User: The target is ribulokinase from Alphaproteobacteria: MALIAGTSTCVMALSDGPRPVPGVWGPYLGAVLPGLWLAEAGQSATGALLDHIIAWHGAGGVPEADMHRRICTRIDELRAVEGPHLAGRLHVLPDFHGNRSPLADPRAVGVVSGLTLDASFDSLCRLYFRTCVGIALGIRHIVDALDAGGFRIDTLHVAGGHLKNPLLMELYADAAGCTVVASAAEDAVLLGSAMVAATAAGLHPDLGAAATAMDQGGDTRAPDPAAAQRFDVDYGIFLAMHAQRREIDAMSD

The starting binder is a nanobody, numbered sequentially along its chain: EVQLVESGGGVVQPGGSLRLSCAASGFTFIIYVMSWVRQAPGKGPEWVSSISELGDITLYADSVKGRFTISRDNSKNTLYLQMNSLRPEDTALYYCAKEARPARPGSDYSSQGTLVTVSS

Modelled complex:
Amino acid sequence: MALIAGTSTCVMALSDGPRPVPGVWGPYLGAVLPGLWLAEAGQSATGALLDHIIAWHGAGGVPEADMHRRICTRIDELRAVEGPHLAGRLHVLPDFHGNRSPLADPRAVGVVSGLTLDASFDSLCRLYFRTCVGIALGIRHIVDALDAGGFRIDTLHVAGGHLKNPLLMELYADAAGCTVVASAAEDAVLLGSAMVAATAAGLHPDLGAAATAMDQGGDTRAPDPAAAQRFDVDYGIFLAMHAQRREIDAMSD
Amino acid sequence: EVQLVESGGGVVQPGGSLRLSCAASGFTFIIYVMSWVRQAPGKGPEWVSSISELGDITLYADSVKGRFTISRDNSKNTLYLQMNSLRPEDTALYYCAKEARPARPGSDYSSQGTLVTVSS
């Protein structure tokens, strides 16, 4: 599966046949490769959400690359003291600009659970960390919807500005439960396509050989099993929050 | 230990109905996509249906669309398959499955399944 990840995130998955999934665009025959079907999903705000958190929080400011770097450095320091599962009572639904996938709900709104009166820079860092977790769990939510449709997603080929955020790359692996490969945008889509073709077994031997040749190694990160178990708890909470938001929205209408 | 226990199979005439149940234990049921898989005598496994964690996304094989309905009750850790307008070709051993992720062991099938026989 390819993630083109910047201010928003575009998600692309290929299959050997039509695999319609509710809330996912397509499938589209031959849009990327002849004889393969494209499903397109996304998150409407990812990098833009992190920028928004920095601009919104009282200890934040201008959401420049230096601020993101300062926050990520402080998160590493906080995790060294408090443990790897920072701010375990703080939970974020990242739908600050609707839920494009898997819900296809433009009216969905973001949720933050577990706020306190802490207005320090460390409070911003905790909220930023948990927003990144929310973004990665949103990718898991999309992956699970695609897997229910028979896509069998095990690898994320990530391209775009999120490659410069080592925290997001870690969380895509550990919280989404997929192997993460850093790639150029064109290579991410082609490599995902080629691996689907190779799995389809011998339909296109020349494409299979091309897939093997194109798998030339970006940085690869496998999920840490211990971190993945901790994020299973957070995913259960994430899903409970989705159910609660659905109830609240129904009552508010 | 992950356990999946299927029930509700039996012998039914063509056009009849059955409801299968799958009781789950030993894992956090709500965080997994769940599926039904069937295996007819002398054939390989065939995917039948899948359901998302909250039940808001359901998917069916073309051979069962409009006849079968997947559902779940997360308060009871139970998966269901309502099978209507049954045909002889639906005769199979039916399994429930927890959908695996690549980094985690746990694409688990029940060792038992529940047998559905459709015959006149």
């Amino acid at each position: 599966m390819a993630l083109i990840a910047g201010t928003s995130t575009c998600v692309m998955a290929l299959s050997d046949g039509p695999r319609p999934v509710p809330g996912v665009w397509g499938p589209y025959l031959g849009a990327v490769l002849p004889g393969l079907w494209l499903a397109e999903a996304g998150q409407s705000a990812t990098g833009a959400l992190l920028d928004h958190i920095i601009a919104w929080h009282g200890a934040g400011g201008v959401p420049e690359a230096d601020m993101h770097r300062r926050i990520c450095t402080r998160i590493d320091e906080l995790r060294a003291v408090e443990g790897p599962h920072l701010a375990g009572r703080l939970h974020v639904l990242p739908d600050f600009h609707g839920n494009r996938s898997p819900l296809a709900d433009p009216r969905a709104v973001g949720v933050v659970s577990g706020l306190t009166l802490d207005a320090s820079f460390d409070s911003l860092c905790r909220l930023y960390f948990r927003t990144c977790v929310g973004i990665a769990l949103g990718i898991r939510h999309i992956v699970d919807a695609l897997d229910a449709g028979g896509f069998r997603i095990d690898t994320l080929h990530v391209a775009g500005g999120h490659l410069k955020n080592p925290l997001l790359m870690e969380l895509y692996a550990d919280a989404a439960g997929c192997t993460v490969v850093a790639s150029a945008a064109e290579d991410a889509v082609l490599l995902g396509s080629a691996m689907v073709a190779a799995t389809a077994a011998g339909l296109h031997p020349d494409l299979g050989a091309a897939a093997t040749a194109m798998d030339q190694g970006g940085d690869t990160r496998a999920p840490d099993p211990a971190a993945a178990q901790r994020f299973d708890v957070d995913y259960g909470i994430f899903l409970a929050m989705h159910a609660q938001r659905r109830e609240i929205d129904a009552m508010s209408d | 230990e992950v356990q999946l226990v299927e029930s509700g199979g039996g012998v039914v005439q063509p056009g009849g109905s059955l409801r299968l149940s799958c009781a789950a234990s030993g894992f956090t049921f709500i965080i997994y996509v769940m599926s039904w898989v069937r295996q007819a005598p002398g054939k390989g496994p065939e995917w039948v249906s899948s359901i998302s964690e909250l039940g808001d996304i359901t998917l069916y094989a073309d051979s069962v669309k409009g006849r079968f309905t997947i559902s779940r009750d997360n308060s009871k850790n139970t998966l269901y398959l309502q099978m209507n307008s049954l045909r002889p070709e639906d005769t199979a051993l039916y399994y429930c499955a927890k959908e695996a992720r690549p980094a985690r062991p746990g694409s688990d099938y029940s060792s038992q399944g529940t047998l559905v026989t459709v015959s006149s």

Reply: All structures and binding outcomes here are computer predictions, not measurements.

User: What do p.Thr28Lys, p.Ile30Leu and p.Ala103Gly do to the binder?

Reply: Predicted binding is essentially unchanged, so the starting design remains the parent sequence, the best so far. Binder Lys28 grazes target Val233, where threonine has no steady contact. Leu30 brushes target Leu239, as isoleucine does, and also Gly236, while Gly103 gives up alanine's faint contacts with target Gly177 and Pro223. All these contacts are marginal, which may be why little changes.

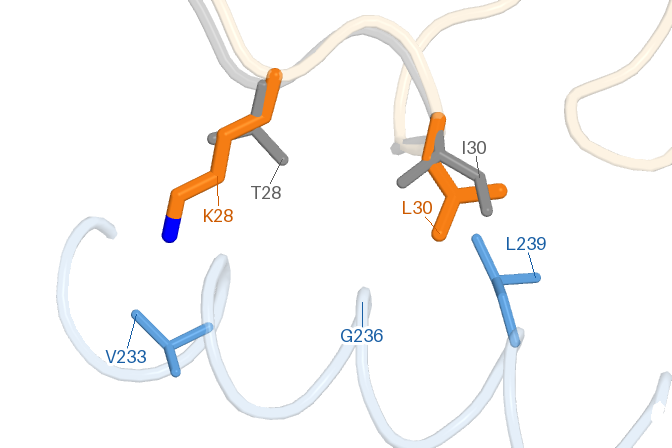
Substitutions p.Ile30Leu and p.Thr28Lys, with old side chains in gray, new ones in orange, and target Val233, Gly236 and Leu239 in blue. Dashes in these pictures mark polar contacts in a single prediction; the text goes by what most predictions agree on, which may be fewer bonds.

User: What about p.Leu59Thr?

Reply: This variant is predicted to bind more tightly and becomes the parent sequence. Both side chains rest against target Ala148 and Gly149, but threonine adds a hydrogen bond to the backbone of Ala148. Its hydroxyl probably suits this helix end, where backbone groups can lack partners. Nearby, binder Ile57 trades contact with target Pro102 for Ala145.

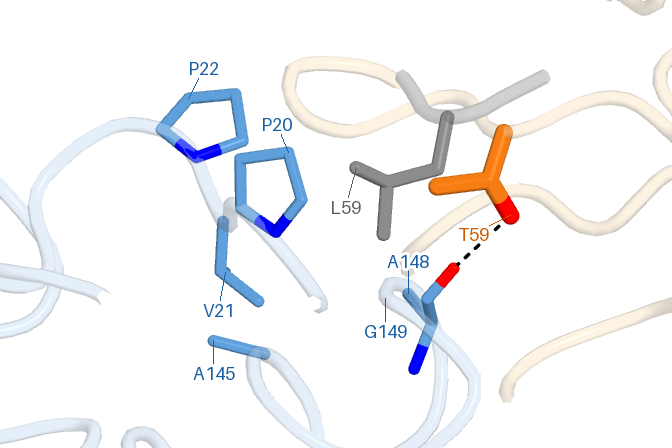
Substitution p.Leu59Thr beside target Ala145, Ala148 and Gly149.

User: How do p.Ser50Lys, p.Ile57Val and p.Ala103Gly fare together?

Reply: Tighter binding is predicted, and all three are carried forward. Binder Ser50 simply lies against target Ala148, whereas lysine keeps that contact and reaches target Asp147, forming a salt bridge and a backbone hydrogen bond. Val57 retains isoleucine's contacts with target Pro22 and Ala145 and adds Val21 and Ala148. Gly103 only skims target Pro223. The charge pair and broader packing could both help, but this variant cannot separate them.

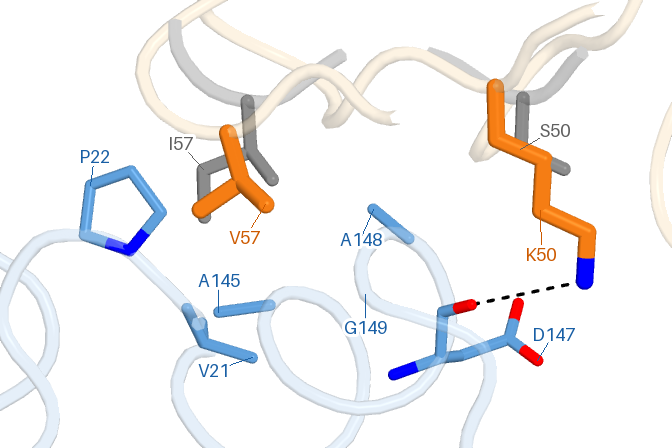
Substitutions p.Ile57Val and p.Ser50Lys with target Val21, Pro22, Asp147 and Ala148.

User: What happens with p.Val33Ile?

Reply: It is predicted to bind about as tightly as the parent sequence, which keeps valine. Binder Val33 sits against target Asp144 and Ala148, and the larger isoleucine also reaches Asp147. Elsewhere, binder Arg104 loses contact with target Ala228. There seems to be room for an extra carbon, but no net benefit.

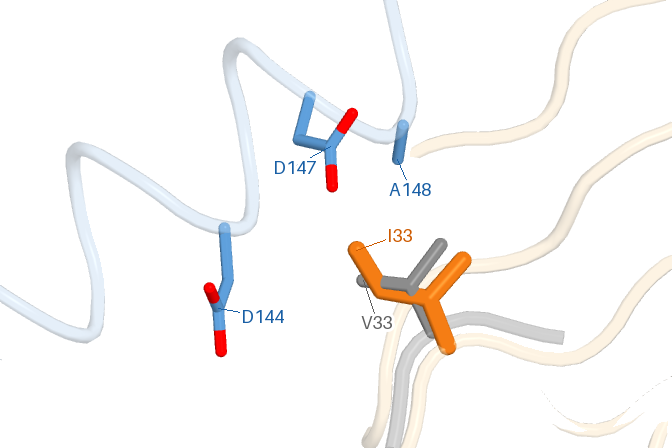
Substitution p.Val33Ile facing target Asp144, Asp147 and Ala148.

User: And p.Val57Ile, restoring the starting residue?

Reply: That variant is predicted to bind more weakly, so valine stays. Isoleucine still meets target Pro22, Ala145 and Ala148 but loses Val21, and the salt bridge from binder Lys50 to target Asp147 disappears. This isolates a contribution from Val57, whose smaller size may let the neighboring interface settle more closely.

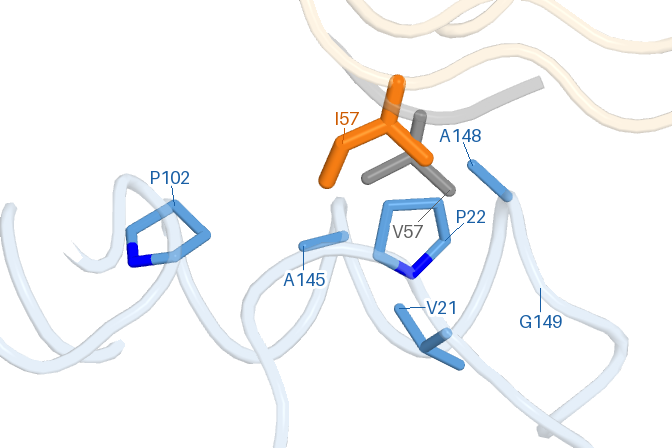
Substitution p.Val57Ile among target Val21, Pro22, Ala145 and Ala148.

User: What does p.Thr59Ile do?

Reply: It weakens predicted binding, and the parent sequence keeps threonine. Isoleucine lies against target Ala148 and Gly149 but cannot make threonine's hydrogen bond to the Ala148 backbone. Since both leucine and the beta-branched isoleucine fall short of threonine, the hydroxyl probably matters more than branching or hydrophobic bulk.

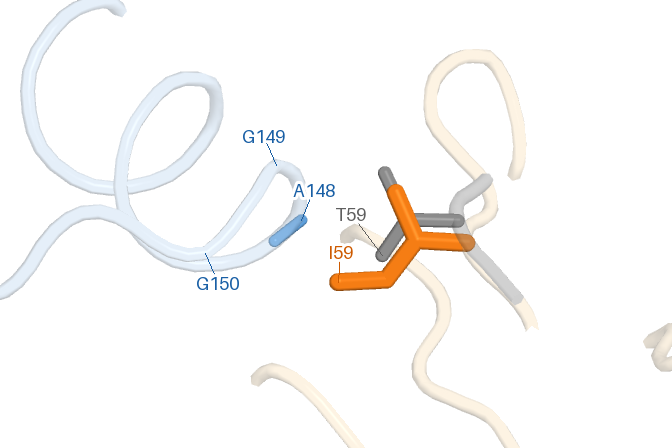
Substitution p.Thr59Ile next to target Ala148, Gly149 and Gly150.

User: What about combining p.Lys50Ser and p.Thr59Leu?

Reply: The pair is predicted to bind far more weakly and is dropped. It removes the binder side chains that form the salt bridge to target Asp147 and the hydrogen bonds to the Asp147 and Ala148 backbones. The variant cannot be reliably placed on the target, so its contacts are unknown, but the result fits a joint anchoring role for Lys50 and Thr59.

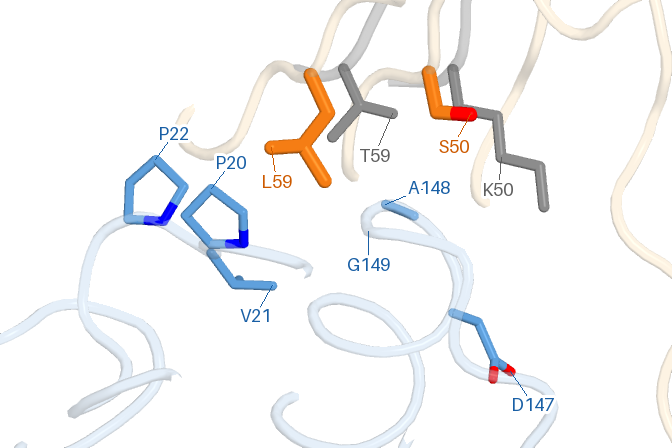
Substitutions p.Thr59Leu and p.Lys50Ser near target Asp147, Ala148 and Gly149.

User: How does the variant with p.Asp56Val and p.Pro102Thr compare?

Reply: Much weaker binding is predicted, so neither is kept. In the parent sequence, binder Asp56 forms a salt bridge with target Arg246, and binder Pro102 rests against target Asp154. Valine removes the charge, while threonine relaxes proline's constraint on the loop. Either could be costly, and there is no dependable bound structure to distinguish them.

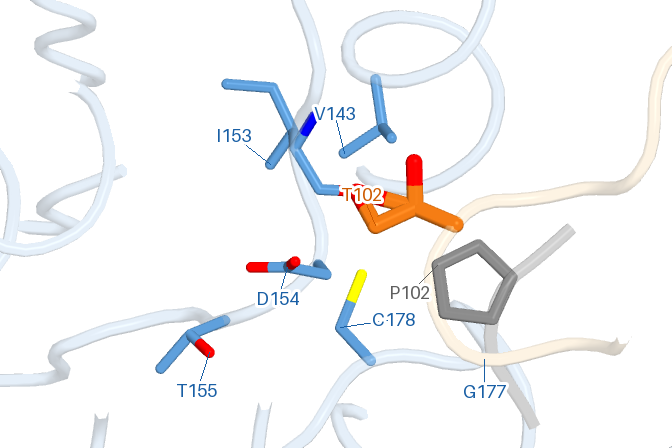
Substitution p.Pro102Thr with target Ile153, Asp154 and Thr155.

User: What comes of p.Ile31Tyr, p.Ser52Glu and p.Val57Ile?

Reply: This variant is predicted to bind far more weakly, and the parent sequence stands. Before the change, binder Ile31 lies against target Asp232 and Tyr235, Ser52 grazes target Ala148, and Val57 fits among target Val21, Pro22, Ala145 and Ala148. The new arrangement is too uncertain to read. Ile57 is unfavorable alone, and the bulky tyrosine or long, charged glutamate may add to the cost.

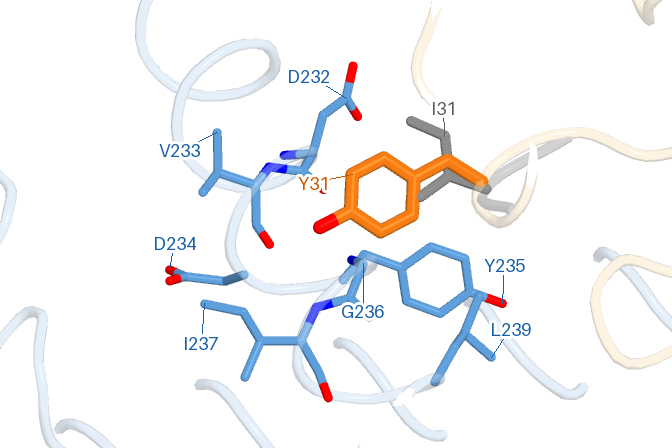
Substitution p.Ile31Tyr, with the variant laid onto the parent sequence's pose, near target Asp232 and Tyr235.

User: And p.Val33Asn with p.Lys50Glu?

Reply: Predicted binding falls sharply, and both are discarded. No trustworthy placement emerges, so only the old contacts offer clues. Glutamate puts a negative charge where binder Lys50 pairs with target Asp147, plausibly turning attraction into repulsion. Asparagine puts a polar amide where Val33 fits against target Asp144 and Ala148, and may share the blame.

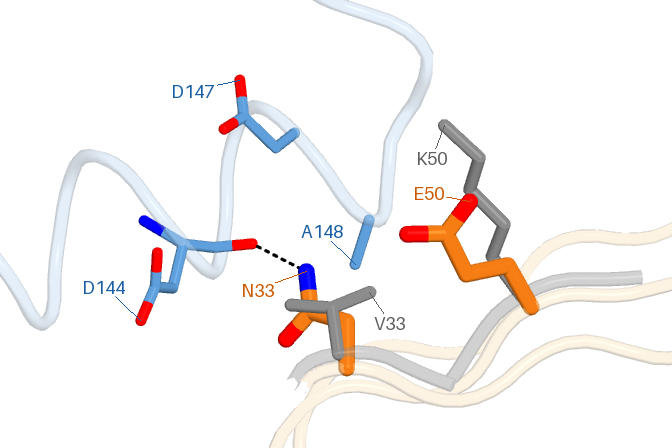
Substitutions p.Val33Asn and p.Lys50Glu opposite target Asp144, Asp147 and Ala148.

User: What about p.Ile31Tyr with p.Ser52Ile?

Reply: These are also predicted to bind much more weakly and are not adopted. Both enlarge binder side chains, one against target Asp232 and Tyr235, the other close to target Ala148. Crowding is plausible, though the new contacts cannot be established. Tyr31 appears in two poor variants, but both also change position 52, so its own effect is unresolved.

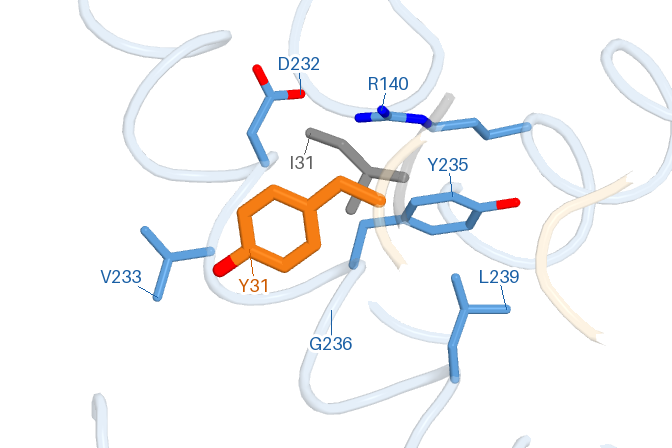
Substitution p.Ile31Tyr alongside target Asp232, Tyr235 and Leu239.

User: What is the effect of p.Ser52Asp and p.Glu53Thr?

Reply: The variant is predicted to bind more tightly and becomes the parent sequence. Binder Glu53 hydrogen-bonds to target Tyr235 but holds a negative charge near target Asp144. Threonine gives up Tyr235 and removes that charge while still contacting Asp144 and Leu239. Asp52 lightly meets target Asp144 and Ala145 as well as Ala148, and binder Leu54 gains contact with target His242. Reduced repulsion at position 53 may help, although Asp52 brings its own negative charge nearby and neither substitution is tested alone.

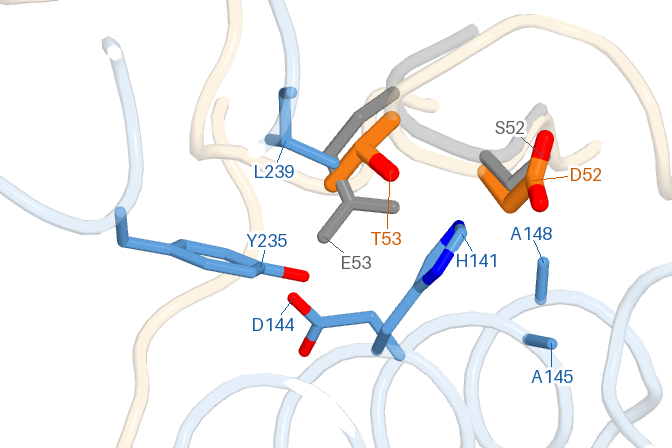
Substitutions p.Glu53Thr and p.Ser52Asp with target Asp144, Ala148, Tyr235 and Leu239.

User: How about p.Ile30Tyr and p.Ala100Asp?

Reply: Weaker binding is predicted, leaving the parent sequence as it is. Binder Ile30 leans on target Leu239, whereas tyrosine meets Gly236 instead, perhaps a poorer hydrophobic match. Position 100 has no steady target contact as either residue, though aspartate could act indirectly. Binder Pro102 gains contact with target Arg152, and binder Glu99 no longer sits near the like-charged target Asp147, apparently without compensating.

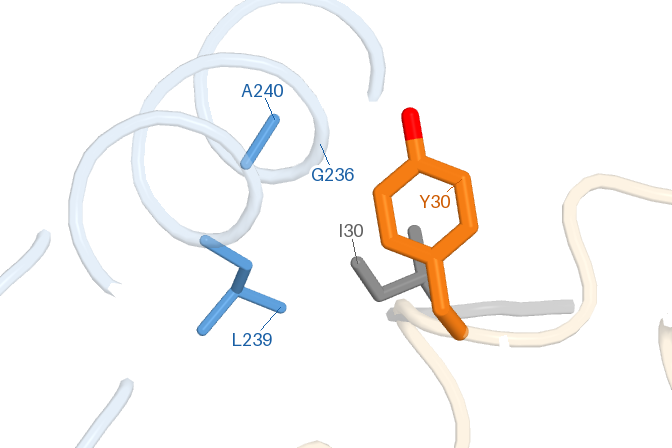
Substitution p.Ile30Tyr by target Gly236, Leu239 and Ala240.

User: What do p.Val33Phe, p.Val57Met and p.Ala100Asp do?

Reply: Together they are predicted to bind far more weakly, and none is retained. Of the valines' target contacts, Phe33 and Met57 keep only Ala148, while position 100 still has no steady partner. Binder Lys50 loses its salt bridge to target Asp147 and its contact with Ala148, and binder Thr53 leaves target Asp144. Despite new contacts from binder Ile30 and Pro102, the larger side chains may displace the binder from its fit along this helix.

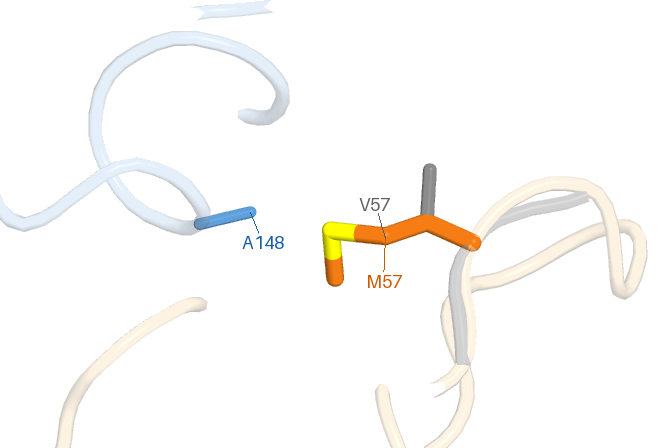
Substitution p.Val57Met near target Ala148, with the old binder laid onto the new pose.

User: And p.Arg104Lys?

Reply: Predicted binding is comparable, so arginine stays. Binder Arg104 forms a salt bridge with target Asp232 but also lies near the positively charged target Arg140. Lysine has no steady target contact, so the lost attraction and lost repulsion may roughly cancel. Binder Glu99 also ceases to lie close to target Asp147.

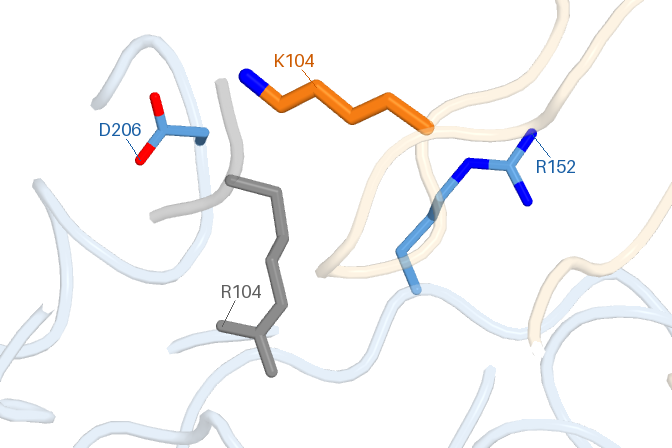
Substitution p.Arg104Lys, with the old binder laid onto the new pose and target Arg152 and Asp206 drawn.

User: What happens with p.Ile51Val?

Reply: No appreciable change in binding is predicted, and isoleucine is retained. Either binder residue only brushes target Ala148, suggesting a minor role at the interface. The proximity of binder Glu99 to target Asp147 again disappears without evident benefit.

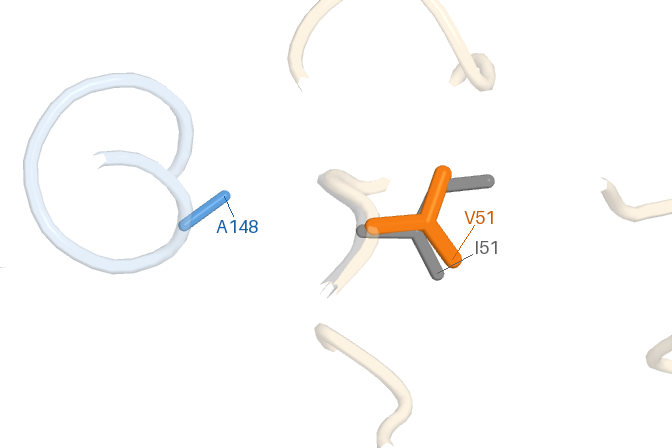
Substitution p.Ile51Val beside target Ala148.

User: Which design is best overall?

Reply: It carries p.Ser50Lys, p.Ser52Asp, p.Glu53Thr, p.Ile57Val, p.Leu59Thr and p.Ala103Gly. It is predicted to bind far more tightly than the starting nanobody, with a confidently modelled interface.

Its sequence is: EVQLVESGGGVVQPGGSLRLSCAASGFTFIIYVMSWVRQAPGKGPEWVSKIDTLGDVTTYADSVKGRFTISRDNSKNTLYLQMNSLRPEDTALYYCAKEARPGRPGSDYSSQGTLVTVSS

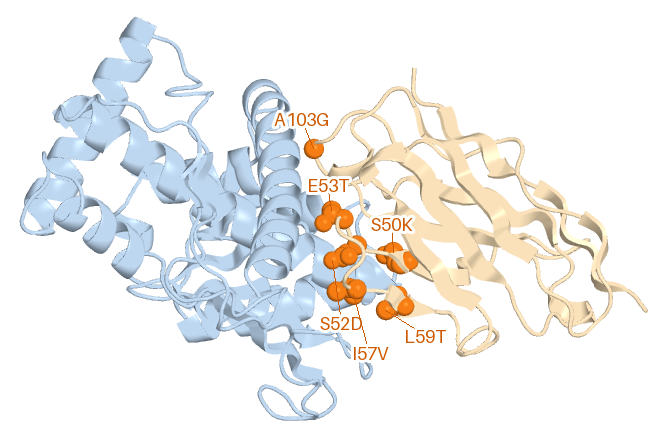
The whole final complex, with the target in pale blue, the binder in pale orange and side chains that differ from the start as orange spheres.

User: What does this target want from a binder?

Reply: The predictions favor a close fit along the target helix from Asp144 to Gly149. On the binder, that means a positive Lys50 for target Asp147, a Thr59 hydroxyl for the target Ala148 backbone, and compact hydrophobic side chains: valine at 57, and valine or isoleucine at 33. Near target Asp144, they favor neutral Thr53 together with Asp52, while binder Arg101 supplies a salt bridge.

Around this core, the binder's hydrophobic Ile30, Ile31 and Leu54 cover the target helix bearing Tyr235 and Leu239, binder Asp56 pairs with target Arg246, and binder Pro102 meets target Asp154.

The predictions disfavor isoleucine at 57 and leucine or isoleucine at 59. On the less certain evidence of combined substitutions, they also discourage aromatic residues at 30, 31 or 33, serine or glutamate at 50, and replacing Asp56 and Pro102 together.